# Nanobody mutations against a head-to-tail stopper

Target, the head-to-tail stopper from Pseudonocardiaceae (possibly one domain of it): MIPEGLAGQVLTVSRPAGTNRYGDPLPPTEHEIPGCVLAPGGSTEDTDSADQVTARMTVYTGPEADVLATDRIVLPDGTHWAVTGGPQRYLSPFVPGSGVCVINLERVTG

Starting nanobody, numbered sequentially along the chain: QVQLQESGGGLVQPGGSLRLSCAASGTTSISLFMGWYRQAPGKERELVASIFPRDFTIYAESVEGRFTISRDNVKNTLYLQMNSLKPEDTAMYYCRDYLYDSWGQGTQVTVSS

Here is the predicted structure of the unmutated complex.
Amino acid sequence: MIPEGLAGQVLTVSRPAGTNRYGDPLPPTEHEIPGCVLAPGGSTEDTDSADQVTARMTVYTGPEADVLATDRIVLPDGTHWAVTGGPQRYLSPFVPGSGVCVINLERVTG
Amino acid sequence: QVQLQESGGGLVQPGGSLRLSCAASGTTSISLFMGWYRQAPGKERELVASIFPRDFTIYAESVEGRFTISRDNVKNTLYLQMNSLKPEDTAMYYCRDYLYDSWGQGTQVTVSS
Repeated sequence: MIPEGLAGQVLTVSRPAGTNRYGDPLPPTEHEIPGCVLAPGGSTEDTDSADQVTARMTVYTGPEADVLATDRIVLPDGTHWAVTGGPQRYLSPFVPGSGVCVINLERVTG
Repeated sequence: QVQLQESGGGLVQPGGSLRLSCAASGTTSISLFMGWYRQAPGKERELVASIFPRDFTIYAESVEGRFTISRDNVKNTLYLQMNSLKPEDTAMYYCRDYLYDSWGQGTQVTVSS
């Protein structure tokens, strides 16, 4: 849950749907996740690799947000971002349903 | 449940500084997901600052640039550094641990004369 007193944004998750029996891509499915706080910039992951062309964003949302490592996130400006490293969920051991999901995003530019 | 206790409040002149501390009792650690709130007399409680996992921070517009939230994992303590204090910052200040849904009892900050 985002902190009380912050206004979260609604983001769209675009989820690959696979292929039919003939190998044709199925249309992706979409759903929304509420209560998202966007933090421009990269993660604190190892940066000694050469990642010179990738814009990065971190999203904080509810702990049970329906996001998978293979999803794309569509921001309110219509830009598409890939989930990297899978969602990371910080759950309370004491308060069921309490926590936060951290979603790292990359948009390839250039 | 995590029990939180604030300290560091007091009376300070305008333009002065204070550092608030928030610690968990016993062997319990504070979480990675914490915040500070304040409530002035006759007003609703408002968010001052939050710190998220991976140290992302958010501030109320009225305090941005003057206040800094931080966490010291060795000391198991959340801090609020308050600089350039104004009379409008006078309030009871509370820490909150969002993961454990716990509040402290508050510490008074008074900015006057």

Nothing was measured in a laboratory: the structures are predictions, and each effect was judged from the computed interface.

## 1. F56L

F56L, in CDR2, scored far below the parent, which was the starting nanobody. Phe56 had rested against the target's Ala39 and Tyr60, and with leucine the model found no reliable pose. A broad, flat ring probably covered this patch better than a branched chain.

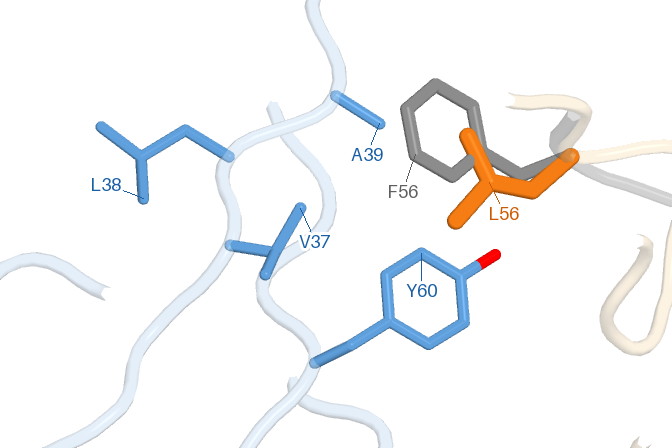
F56L laid onto the parent's pose near Ala39 and Tyr60, with the old side chain gray, the new one orange and target residues blue. The close-ups each come from a single predicted structure, whose polar contacts are dashed; only those that persist from model to model count as bonds in the text.

## 2. R54G

Predicted affinity fell with R54G, also in CDR2. Arg54 had only grazed the target's Tyr60, Gln88 and Asn104, yet the glycine design could not be placed with confidence. Such faint contacts offered little explanation, though glycine may have loosened the loop.

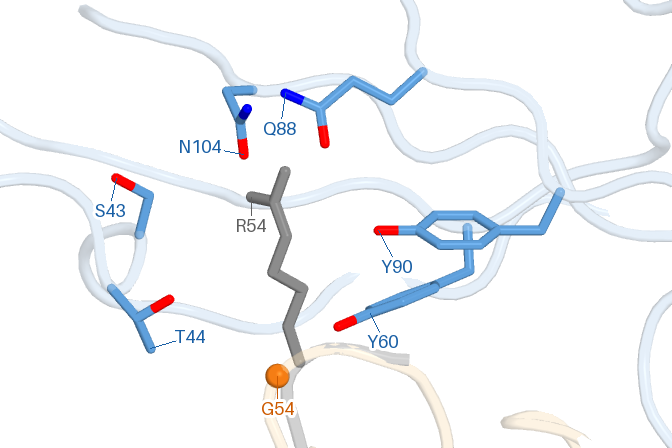
R54G laid onto the parent's pose, near the target's Tyr60, Gln88 and Asn104.

## 3. F52V

The CDR2 mutation F52V was predicted to impair binding severely. Phe52 had lain against both Pro3 and Tyr60 of the target, and valine gave no dependable pose. It was probably too short to reach both rings.

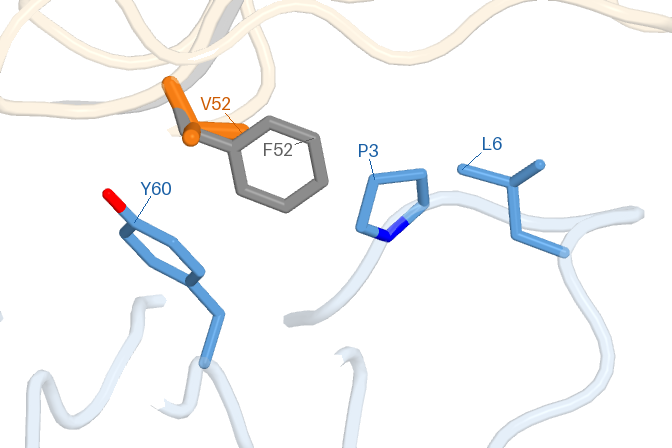
F52V with the target's Pro3, Leu6 and Tyr60.

## 4. Y98L

Y98L, in CDR3, scored below the parent. Tyr98 had leaned on the target's Pro3 and hydrogen-bonded to Ser98 through the backbone. With leucine the pose became uncertain, suggesting that a hydrophobic side chain was not in itself enough.

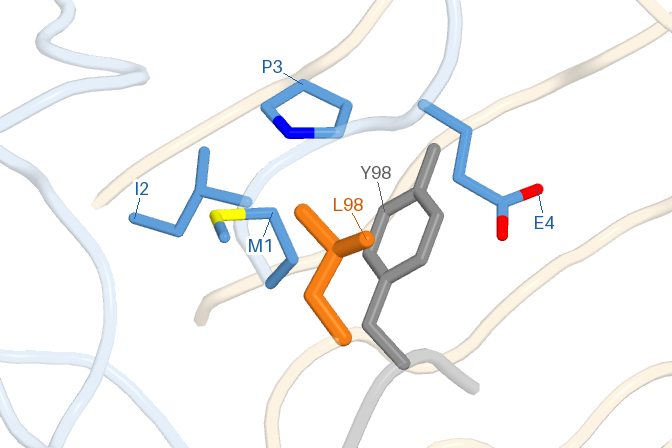
Y98L beside the target's Met1, Pro3 and Glu4.

## 5. Y98R

Predicted affinity was essentially unchanged by Y98R, and the parent was retained. Arginine merely brushed the target's Pro3, Leu6, Ser98 and Gly99. The binder's Tyr37 lost target Glu4 and its Phe52 lost Pro3, while its Phe33 gained target Tyr60 and its Ile58 gained Val37. These exchanges may have cancelled out.

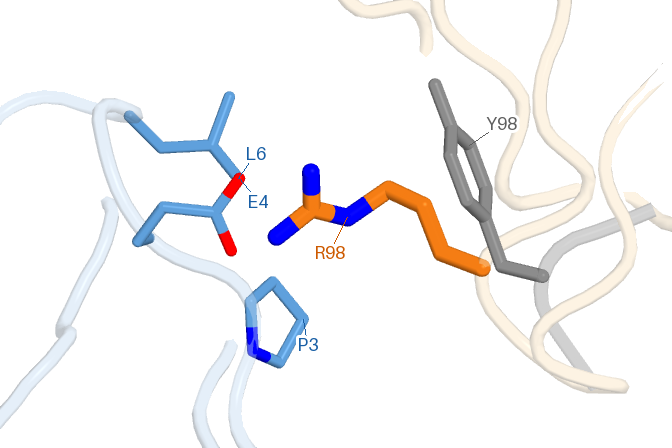
Y98R beside the target's Pro3, Glu4 and Leu6.

## 6. R54K

R54K was predicted to impair binding. Arginine's light contacts with the target's Tyr60, Gln88 and Asn104 gave way to an unreliable pose. Since lysine kept the positive charge, charge alone evidently did not account for what arginine provided.

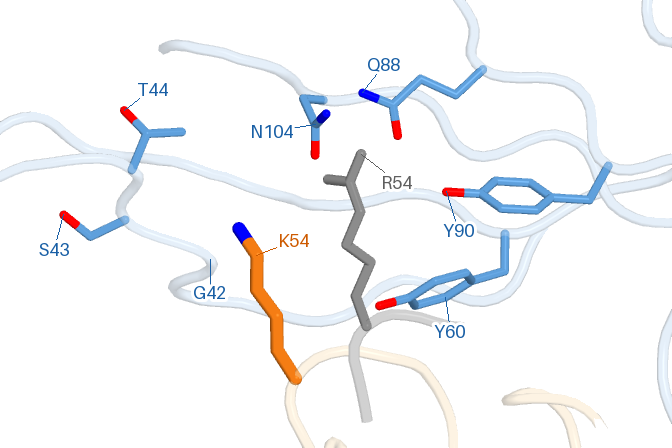
R54K near the target's Ser43, Tyr60, Gln88 and Asn104.

## 7. P53Y

With P53Y, in CDR2, predicted affinity fell sharply. Pro53 had nestled against the target's Tyr90 and Val100 and made a backbone hydrogen bond to Tyr60. Tyrosine yielded no trustworthy pose, perhaps because the site depended on proline's compact shape and constrained backbone.

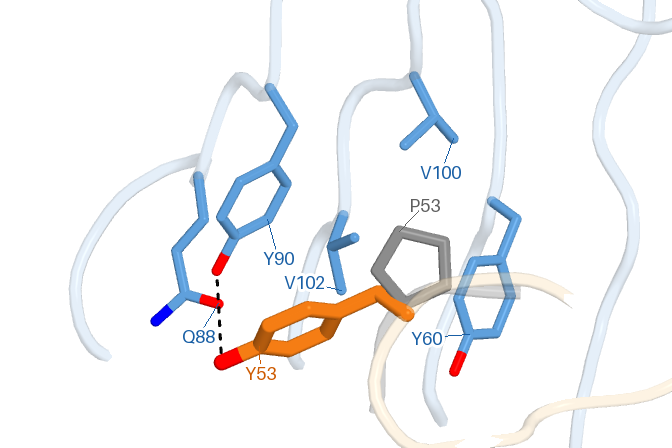
P53Y among the target's Tyr60, Tyr90 and Val100.

## 8. R54D

R54D scored above the parent and replaced it. Where arginine had made only glancing contact, aspartate sat against the target's Tyr60 and hydrogen-bonded to it. The binder's Phe33 also reached target Gly99, although its Pro53 and Leu99 lost backbone hydrogen bonds to target Tyr60 and Ser98, respectively. A short carboxylate seemed well placed to accept a bond from the tyrosine hydroxyl.

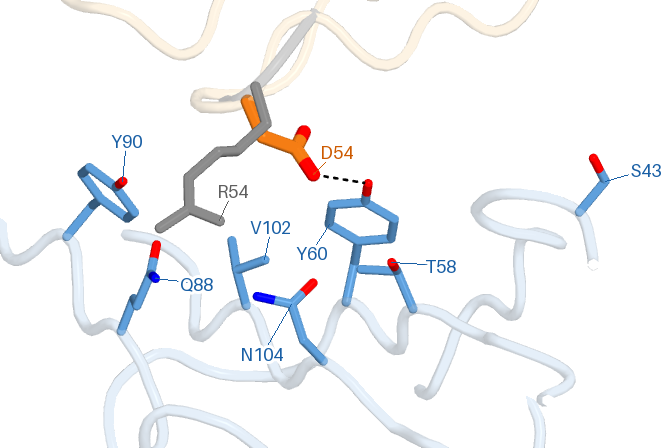
R54D with the target's Ser43, Tyr60, Gln88 and Asn104.

## 9. P53N

P53N scored far below the new parent, which carried Asp54. Asparagine traded proline's packing on the target's Tyr90 and Val100 for backbone and side-chain hydrogen bonds to Tyr60. The pose shifted, the binder's Asp54 lost its own bond to Tyr60, and its Phe33 left target Pro3 and Gly99 for Tyr60, Tyr90 and Val102. Added hydrogen bonds apparently could not replace proline's fit.

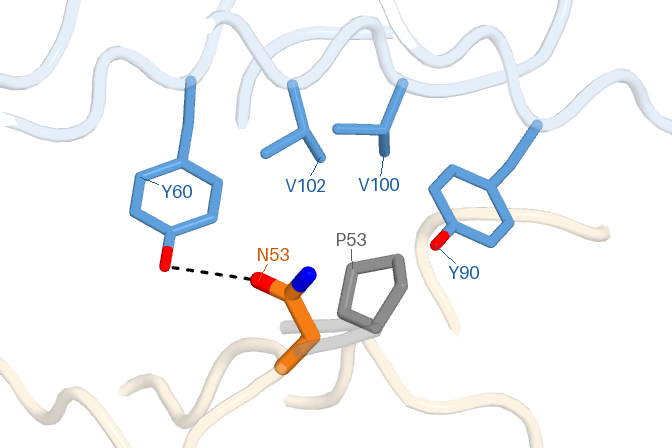
P53N among the target's Tyr60, Tyr90, Val100 and Val102.

## 10. F33M

The CDR1 mutation F33M brought a steep fall in predicted affinity. Phe33 had covered the target's Pro3, Gly99 and Val100, whereas the methionine design had no credible pose. Though hydrophobic, methionine's flexible chain was probably a poor substitute for a rigid ring.

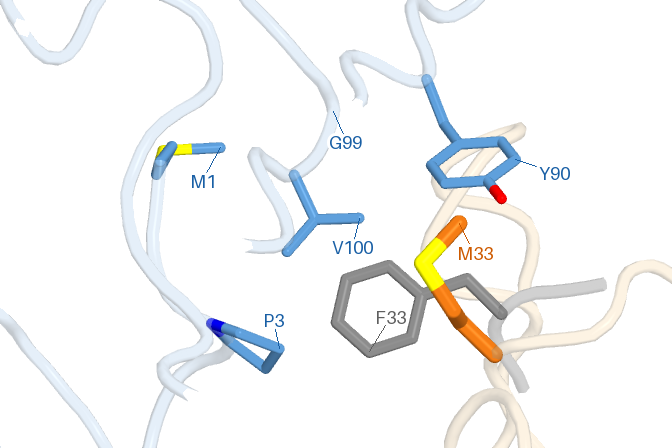
F33M facing the target's Pro3, Gly99 and Val100.

## 11. D101V

D101V, in CDR3, was predicted to improve binding greatly, and this design became the parent. Both side chains touched the target's Val95, but valine gave it a nonpolar partner, probably avoiding the cost of stripping water from a charge. The binder's Val2 gained packing on target Phe94, its Ser50 met Pro3, and its Tyr37 added a hydrogen bond to Glu4. Its Phe33 lost contact with target Gly99.

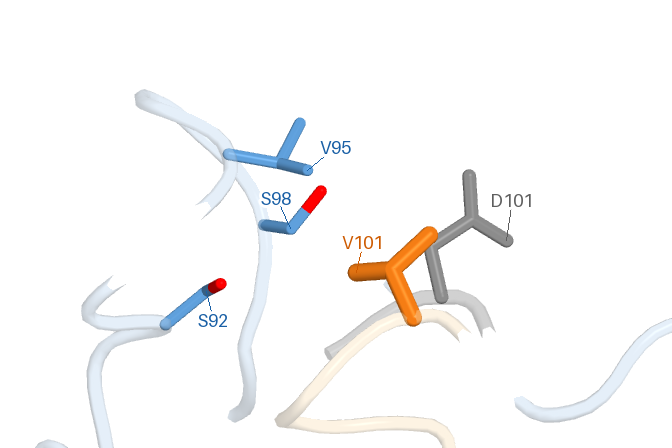
D101V beside the target's Ser92, Val95 and Ser98.

## 12. T28I

T28I, in CDR1, scored about level with the parent, now carrying Asp54 and Val101, and was not kept. Neither threonine nor isoleucine made lasting contact with the target, so the added hydrophobic surface presumably had nothing to meet.

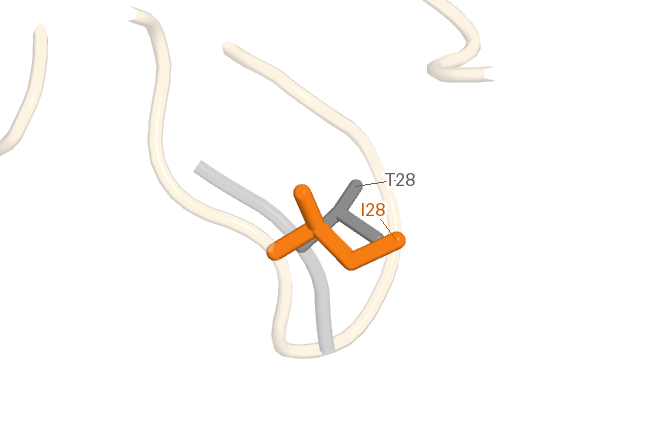
T28I, with no target residue close enough to be drawn.

## 13. S50D

Predicted affinity dropped steeply with S50D, in CDR2. Ser50 had fitted against the target's Pro3, but aspartate found no stable partner. In the shifted pose, the binder's Phe33 also left Pro3, and its Tyr37 lost both hydrogen bonds to target Glu4. A charge was probably unwelcome against the nonpolar proline and close to the acidic Glu4.

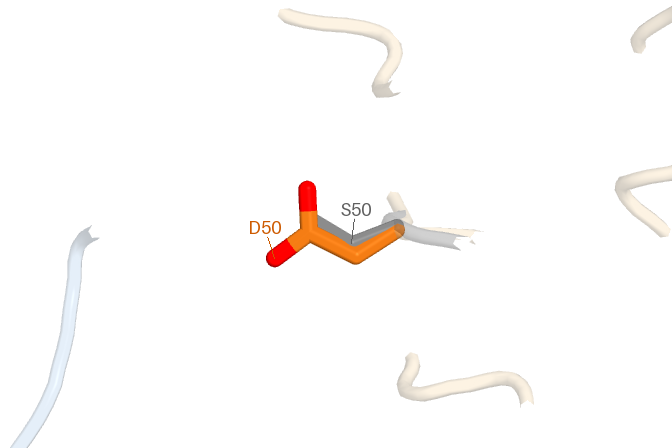
S50D with the old binder laid onto the new pose and no target residue close enough to be drawn.

## 14. P53E

P53E was predicted to impair binding heavily. Proline's contacts with the target's Tyr90 and Val100 were replaced by no convincing pose. Aromatic, polar and acidic replacements had now all scored far lower, pointing to a need for proline's small, rigid, nonpolar ring.

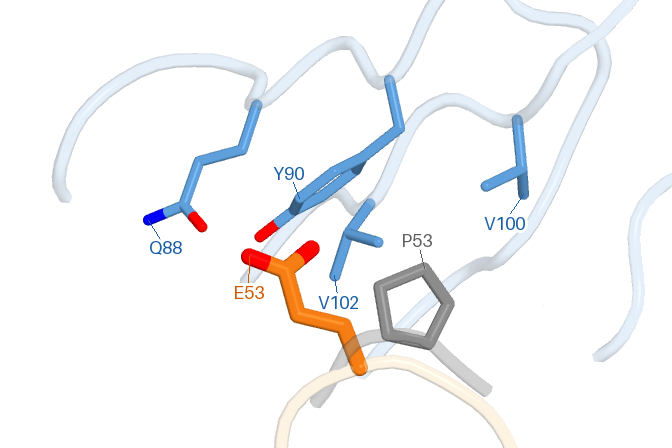
P53E laid onto the parent's pose, near the target's Tyr90, Val100 and Val102.

## 15. D54E

D54E scored far below the parent, in which Asp54 packed against and hydrogen-bonded to both Ser43 and Tyr60 of the target. Glutamate held neither. The pose moved, taking the binder's Phe33 and Ser50 off target Pro3. With the charge unchanged, the extra methylene probably carried the carboxylate beyond its partners.

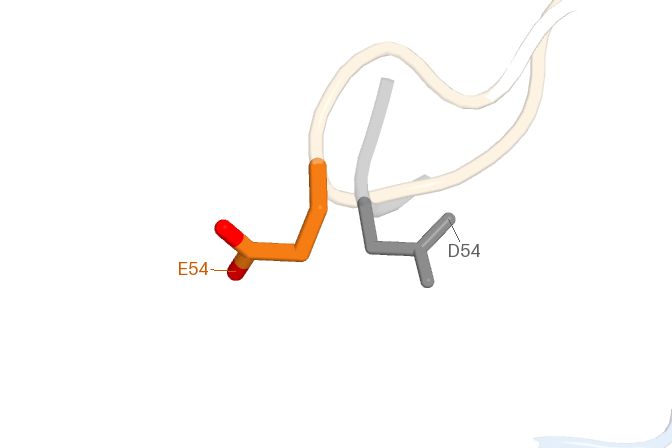
D54E with the old binder laid onto the new pose and no target residue close enough to be drawn.

## 16. Y98W

Y98W lowered predicted affinity by a wide margin. Tryptophan still lay on the target's Pro3, but the binder's Phe33 and Ser50 lost that residue, and its Pro53 lost target Tyr90. New contacts with target Gly5, Val37 and Tyr60 did not compensate. The larger ring may have crowded its neighbours away from Pro3.

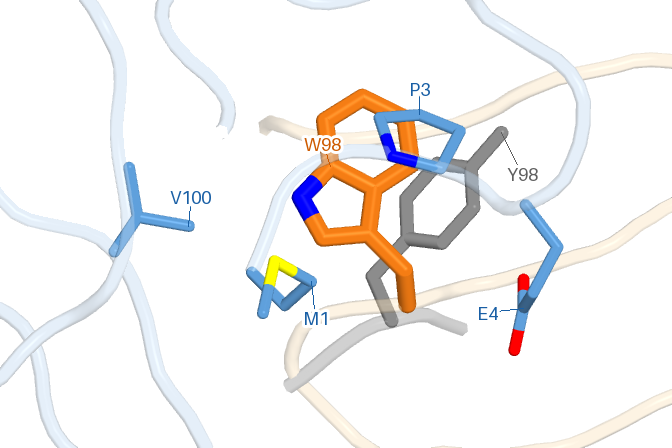
Y98W beside the target's Met1, Pro3, Glu4 and Val100.

## 17. R96N

The CDR3 mutation R96N was predicted to impair binding greatly. Arg96 had formed a salt bridge with the target's Glu4, which the short, neutral asparagine could not maintain. The binder's framework Arg45 took up a bridge to Glu4, but the pose shifted and its Phe33 and Ser50 left target Pro3. The original pairing probably helped hold the nanobody in register.

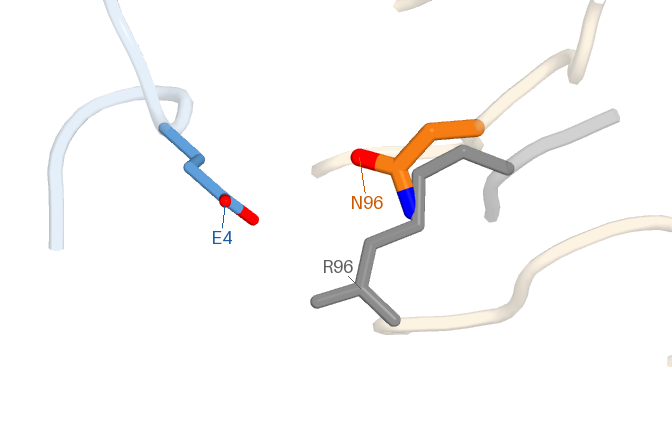
R96N with the target's Glu4.

## 18. Y100I

Predicted affinity fell with Y100I, in CDR3. Tyr100 had spanned the target's Pro93 and Phe94, whereas isoleucine reached only Phe94. The binder's Val2 lost target Phe94, and its Leu99 exchanged packing on Leu91 and Ser92 for Gly99. The broader aromatic face probably supported the fit along this target loop.

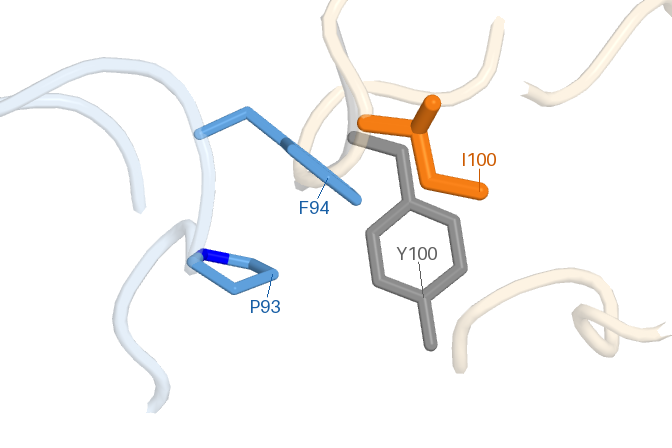
Y100I against the target's Pro93 and Phe94.

## The final design and the target's preferences

The best design was number 11, which combined R54D and D101V. It scored far above the starting nanobody, with a confidently predicted interface.

Final sequence: QVQLQESGGGLVQPGGSLRLSCAASGTTSISLFMGWYRQAPGKERELVASIFPDDFTIYAESVEGRFTISRDNVKNTLYLQMNSLKPEDTAMYYCRDYLYVSWGQGTQVTVSS

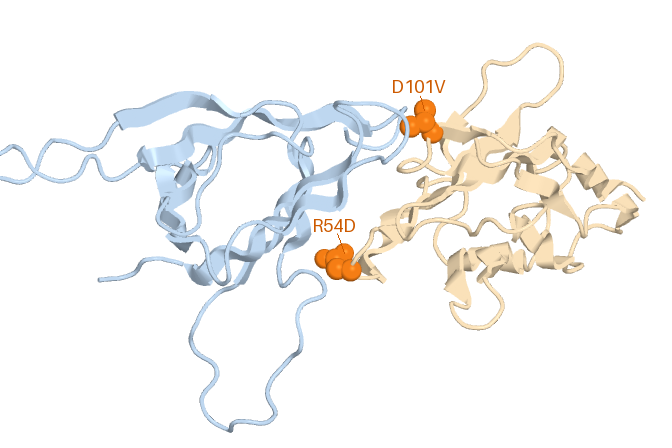
The whole final complex, with the target pale blue, the binder pale orange and the side chains of Asp54 and Val101 as orange spheres.

Around the target's Pro3, the predictions favored phenylalanine at binder positions 33 and 52 and a small, uncharged Ser50. Tyr98 suited the same site; arginine was tolerated there, but leucine and tryptophan scored lower. The target's neighbouring Glu4 was best served by the long, positive Arg96, accompanied by hydrogen bonds from the binder's Tyr37.

Near the target's Tyr60, the predictions favored a CDR2 with Pro53 against target Tyr90 and Val100, the short Asp54 bonding to Ser43 and Tyr60, and an aromatic Phe56. Along the target's Pro93, Phe94 and Val95, they favored an aromatic Tyr100 and a nonpolar Val101, beside the binder's Leu99, which was never varied.

The predictions argued against replacing these aromatic rings with aliphatic chains, substituting Pro53, lengthening Asp54, removing the charge of Arg96, or placing an acid against the target's Pro3 or Val95.